# Side-chain substitutions in a minibinder against a DUF3304 protein

The target, a DUF3304 domain-containing protein from Enterobacterales: MNKKAVWLVPLWLLAGCAGAGYGDYTAGDLRAKNHVAGQGINRFGVNGYSAPGLGGGYCCVLLPRKWIPGMEVLVEWEVDPDPYAILPPLGTDLFREAYARHAAQYRRHSAVVPVPEYGEKRCGMTVHFLPCNQVKVTTVCMGYGTPDYPIKEPLNMPEPENCPVAQQ

The starting 70-residue minibinder: QKSLTPAEWERLLAEMQADYRRYHQDFLDAGFSEREIEDVFRHLAYVFFRQLGVDDQDQYYEFARALLAQ

In the starting model, the binder's first two helices met a largely hydrophobic target surface, running from a loop (Pro83 to Gly91) into a helix (Phe95, Arg96, Tyr99, His102). Binder helix 2 also reached target Arg43, while helix 3 met target Lys33, Asn34 and the loop from Leu54 to Tyr58.

Nothing was measured in a lab: the structures were computed, and each effect was judged from the predicted interface. Every substitution was in the binder, and "the baseline" means the best design at the time of the trial.

## Trial 1: D19Y and R65L

My guess from the prediction was that D19Y with R65L weakened binding. In helix 1, Tyr19 lost Asp19's contact with target Leu90. In helix 3, Leu65 lay against target Gly55 and Tyr58 but could not make Arg65's hydrogen bonds to Tyr58 and the Gly56 backbone. Either loss could have been responsible.

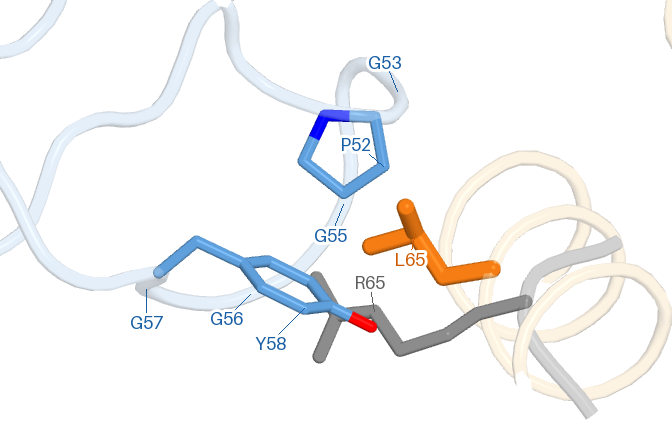
R65L near target Gly55, Gly56 and Tyr58, with the old side chain gray, the new one orange and target residues blue. In every panel, a dashed line is a polar contact in that particular model; the text goes by what most predictions agree on, which may be fewer bonds.

## Trial 2: V40E

In silico, the V40E variant's affinity fell far below the baseline's. Val40, in helix 2, had rested against target Phe95 and Tyr99, and with glutamate there the binder could not be placed reliably. Burying a charge against those aromatic rings was probably too costly.

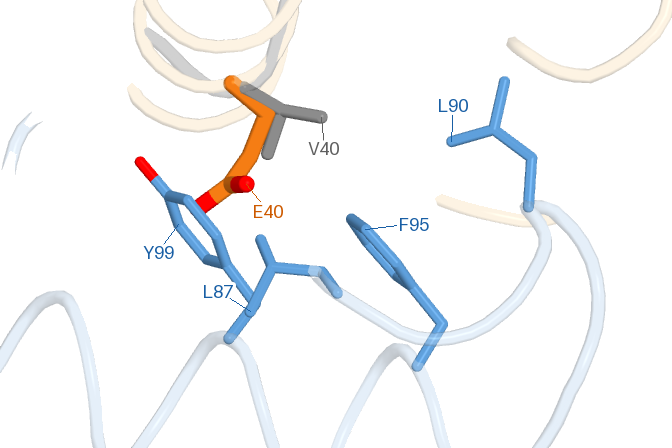
V40E laid onto the baseline's pose, near target Phe95 and Tyr99.

## Trial 3: D39M and H43N

D39M with H43N seemed to hurt predicted binding badly. In helix 2, Met39 exchanged Asp39's salt bridge to target Arg43 for contact with target Asn42. Binder His43 had nestled among target Pro83, Ala85, Leu87 and His102, hydrogen-bonding to the Pro83 and Ala85 backbones. Asn43 bonded to target His102 and Tyr106 instead, without that packing. The new bonds apparently did not make up for the combined losses.

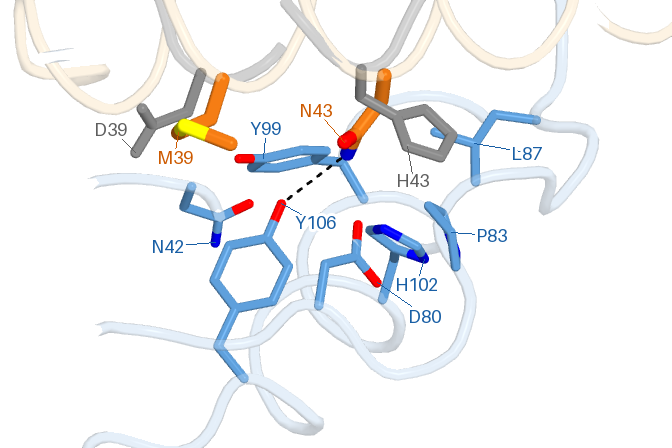
H43N and D39M with target Asn42, Pro83, His102 and Tyr106.

## Trial 4: L44N

For L44N, expected binding was on par with the baseline's. Leu44, in helix 2, had leaned on target Leu90, which Asn44 only grazed, so that contact looked dispensable in this background. The substitution was not kept.

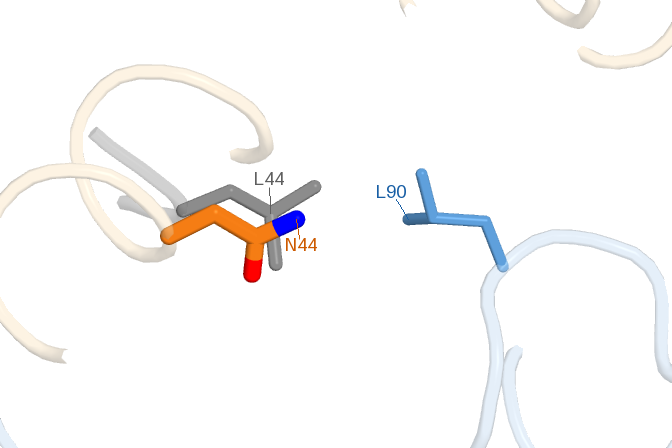
L44N beside target Leu90.

## Trial 5: F27K

When F27K was introduced, modelled binding was greatly weakened. Phe27, in helix 1, had covered target Leu90 and Phe95, whereas Lys27 only brushed Gly91. Binder Asp19, Tyr23 and Phe32 lost contacts too, suggesting that the ring helped seat this whole region in a way a flexible, charged chain could not.

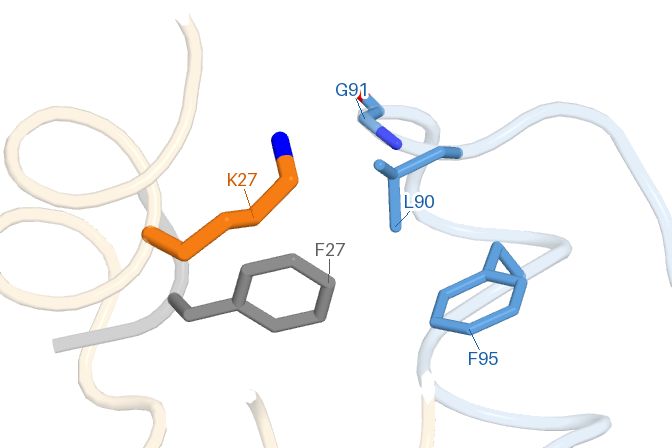
F27K with target Leu90, Gly91 and Phe95.

## Trial 6: F27I and R50Y

I read the prediction for F27I with R50Y as weaker binding. Ile27 hardly reached target Leu90 and lost Phe95, while Tyr50, in helix 2, retained Arg50's contact with target Tyr84. Isoleucine may have been too short to replace the ring, although the pairing left that unproven.

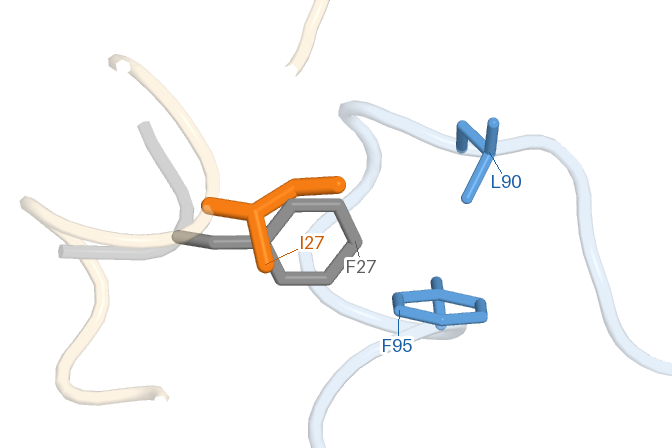
F27I with target Leu90 and Phe95.

## Trial 7: F41R and L44H

Computed affinity for F41R with L44H declined relative to the baseline. Both original helix 2 residues had touched target Leu90. His44 still did, but Arg41 found no stable partner, and binder Asp19 also lost Leu90. Since position 44 had tolerated asparagine, I suspected the loss of Phe41's hydrophobic ring.

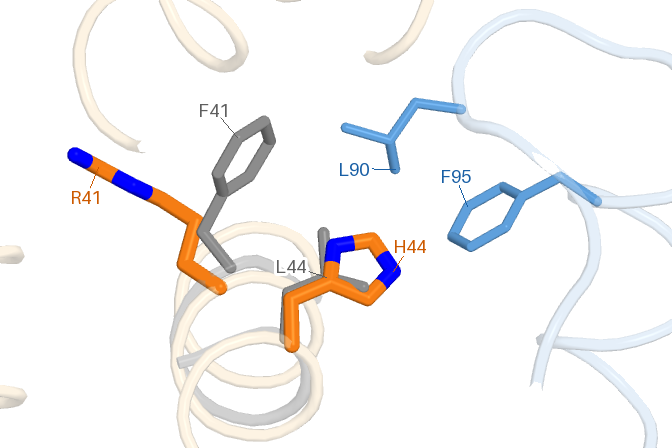
L44H and F41R near target Leu90 and Phe95.

## Trial 8: V47F and Q57H

V47F with Q57H appeared to hurt modelled binding. Val47, in helix 2, had sat against target Tyr84, while the bulkier Phe47 only skimmed Pro83 through Ile86. In helix 3, His57 retained Gln57's hydrogen bond to the target Asn34 backbone and added one to Asn156. Other helix 3 contacts formed, but binder Arg65 lost its bond to target Gly56. Neither substitution could be blamed alone.

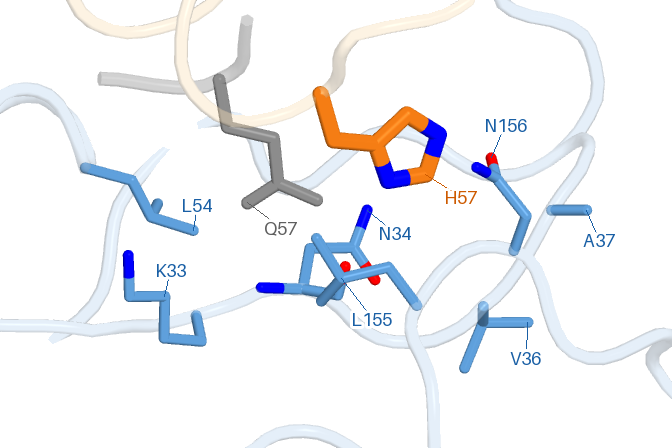
Q57H with target Asn34 and Asn156.

## Trial 9: R35D and Y46E

With R35D and Y46E, both in helix 2, binding was expected to roughly match the baseline's. Asp35 removed a positive charge from beside target Arg43 but scarcely reached it. Glu46 held on to target Tyr84 and lost Tyr46's contact with Pro83. The effects may have been small or offsetting, and neither substitution was kept.

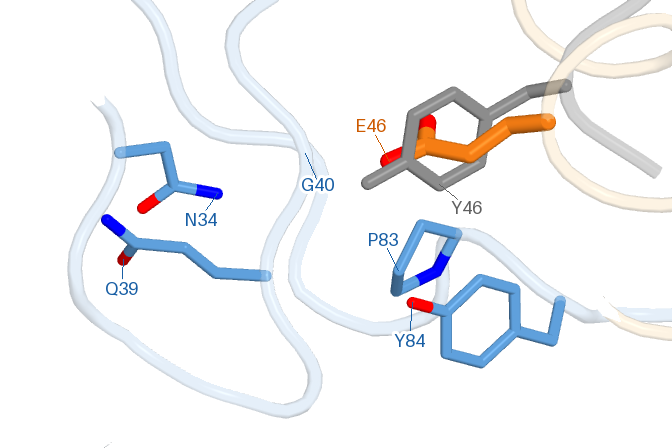
Y46E with target Pro83 and Tyr84.

## Trial 10: H43D and L44E

When H43D and L44E went into the baseline, predicted binding dropped sharply. His43's backbone hydrogen bonds and Leu44's contact with target Leu90 gave way to a complex too uncertain to interpret. Adjacent carboxylates probably suited this largely nonpolar surface poorly.

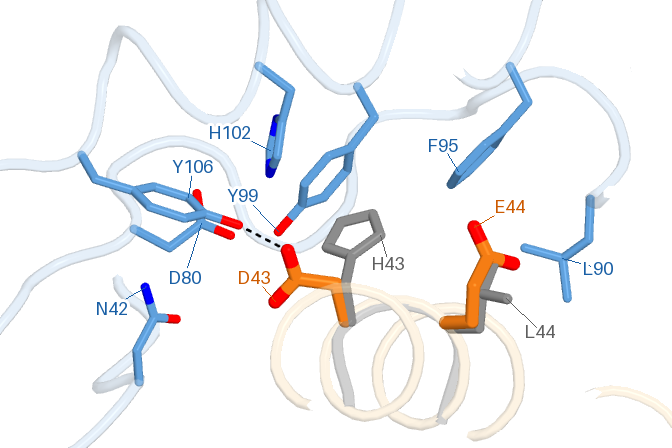
H43D and L44E with target Asp80, Leu90, Tyr99 and His102.

## Trial 11: R42W and Y46M

My reading of the model was that R42W with Y46M left binding about unchanged. In helix 2, Trp42 lay against target Gly53, giving up Arg42's hydrogen bond to the Pro52 backbone but also removing a like charge near target Arg43. Met46 retained target Tyr84 and lost Pro83. Gains and losses may have balanced, and the baseline stayed.

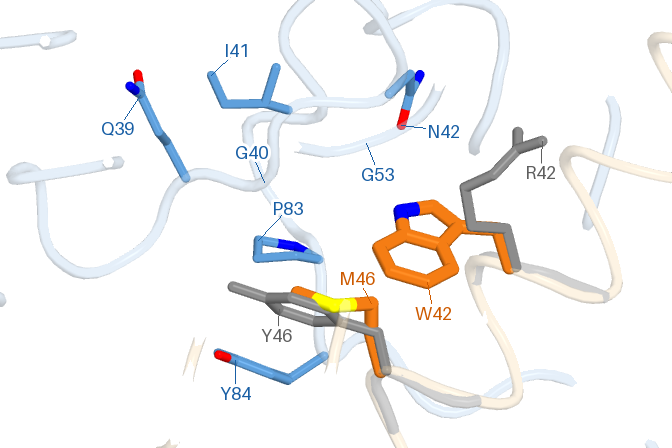
Y46M and R42W with target Gly53, Pro83 and Tyr84.

## Trial 12: H43F and R50H

In silico, affinity with H43F and R50H improved greatly over the baseline. Phe43 gave up histidine's backbone hydrogen bonds but stayed against target Pro83, Ala85, Leu87 and His102, and also reached Tyr99. His50 touched target Tyr84 as Arg50 had. Binder Phe27, Leu44 and Gln57 gained contacts with target Arg96, Phe95 and Leu54, respectively.

Better hydrophobic filling of the pocket around position 43 was the likeliest explanation, though this trial did not separate the substitutions. Both were carried forward.

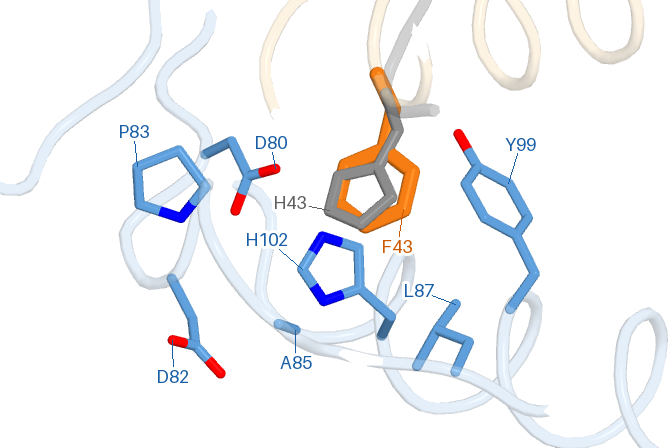
H43F among target Pro83, Ala85, Leu87, Tyr99 and His102.

## Trial 13: D19L and F41K

D19L with F41K seemed very damaging to predicted binding. Leu19 preserved the contact with target Leu90, whereas Lys41 lost it and made no lasting replacement. As in trial 7, suspicion fell on swapping Phe41 for a positive charge, but again that change was not isolated.

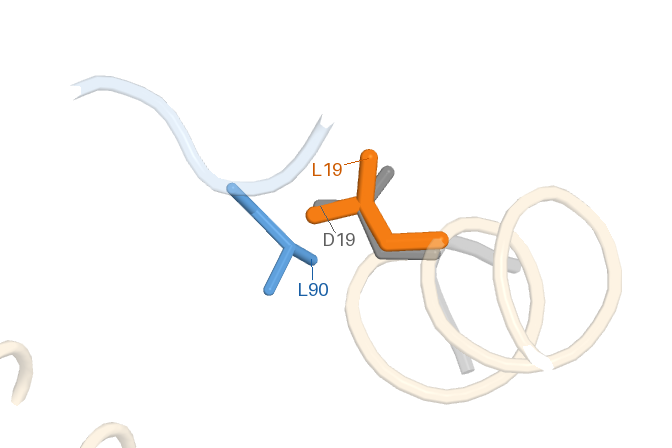
D19L beside target Leu90.

## Trial 14: F43V

For F43V, expected binding was far weaker than the baseline's. Valine retained only target Tyr99, losing Pro83, Ala85, Leu87 and His102, and the contacts recently gained by binder Phe27 and Leu44 disappeared. His50 was still present, so the baseline evidently depended on Phe43. The pocket seemed to need size as well as hydrophobicity.

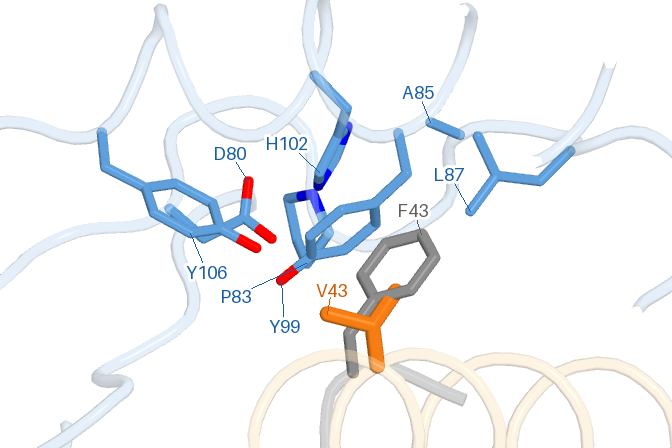
F43V with target Pro83, Ala85, Leu87, Tyr99 and His102.

## Trial 15: A30S and R35T

Introducing A30S and R35T left modelled binding essentially unchanged. Ser30, in helix 1, hydrogen-bonded to target Arg96, which Ala30 had only grazed. Thr35 removed the like charge beside target Arg43, along with most of that contact. An exposed hydrogen bond competes with water, which may explain the lack of benefit. Neither substitution was kept.

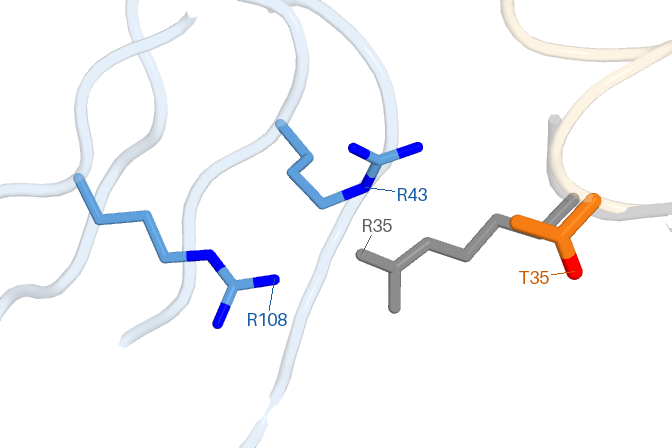
R35T with target Arg43 and Arg108.

## Trial 16: Y61G

Going by the prediction, my guess was that Y61G strengthened binding. Tyr61, in helix 3, had rested on target Leu54, while Gly61 made only glancing contact with target Leu54 and Tyr58. The contacts did not explain the gain, and glycine usually destabilizes helices. Less bulk may have eased the fit against the target loop. Y61G was carried forward.

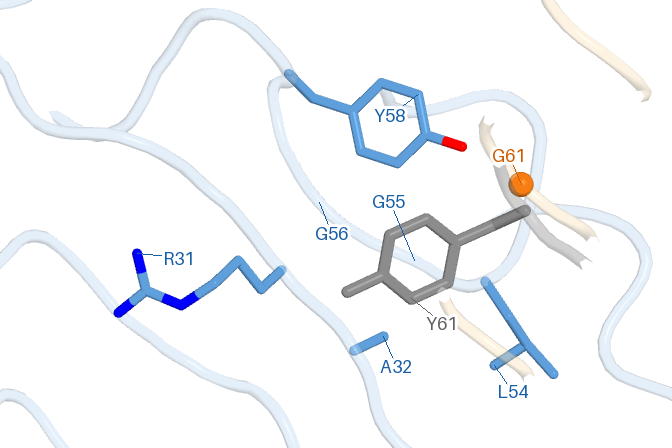
Y61G with target Leu54, Gly56 and Tyr58.

## Trial 17: L44F

The L44F variant's computed affinity declined relative to the baseline. Phe44 touched target Leu90 and Phe95 just as Leu44 had, so the contacts offered no explanation. Given the earlier tolerance of asparagine, crowding by the larger ring was one possibility.

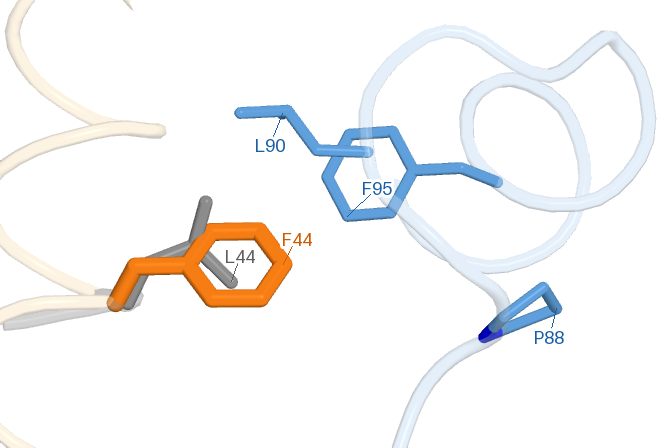
L44F with target Pro88, Leu90 and Phe95.

## Trial 18: D39E

D39E seemed not to matter for predicted binding. Glu39 preserved Asp39's salt bridge to target Arg43, whose flexible side chain could presumably accommodate either length. Asp39 stayed.

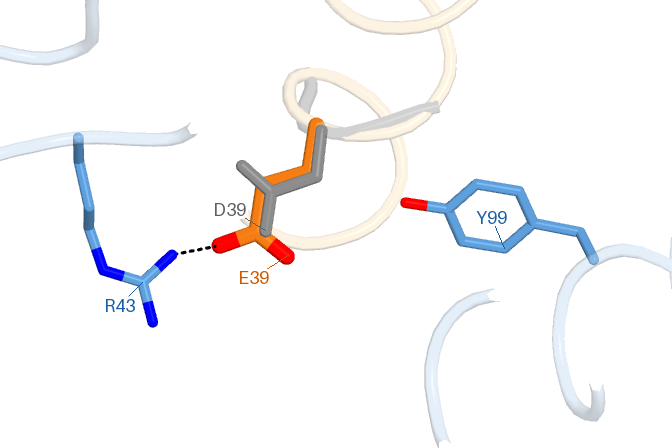
D39E with target Arg43 and Tyr99.

## The resulting design

The best design carried H43F, R50H and Y61G. Its interface was modelled with confidence, and its predicted binding was far better than the starting design's.

Its sequence: QKSLTPAEWERLLAEMQADYRRYHQDFLDAGFSEREIEDVFRFLAYVFFHQLGVDDQDQYGEFARALLAQ

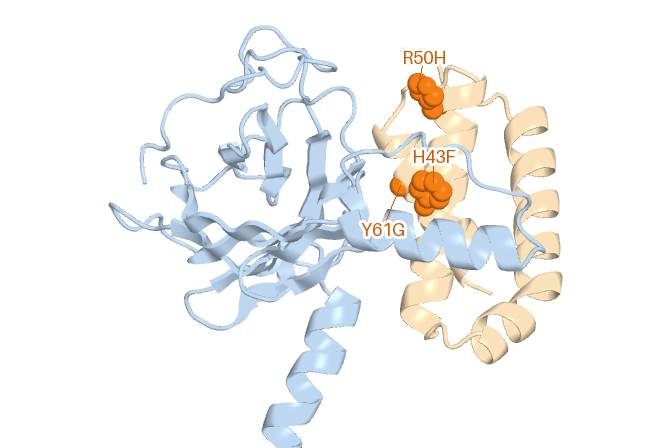
The whole complex, with the target pale blue, the binder pale orange and the H43F, R50H and Y61G sites as orange spheres.

## What this target wants from a binder

The predictions favored a well-fitted hydrophobic center. Binder position 43 did best with phenylalanine, facing target Ala85, Leu87, Tyr99 and His102. Around it, they favored an aromatic ring at binder position 27 over target Leu90 and Phe95, and a nonpolar residue such as valine at 40 against target Phe95 and Tyr99. Binder Phe41 probably mattered too, though that evidence came only from paired substitutions.

Elsewhere on the binder, glycine was preferred to tyrosine at 61 and leucine to phenylalanine at 44, while either acidic residue served at 39. Val47, Gln57 and Arg65 looked worth keeping, again on paired evidence. Positions 30, 35, 42 and 46 tolerated the replacements tried without benefiting.

The predictions argued against putting charge into the hydrophobic center or shrinking the side chain at 43. They also gave little reason to chase extra hydrogen bonds at the expense of nonpolar packing.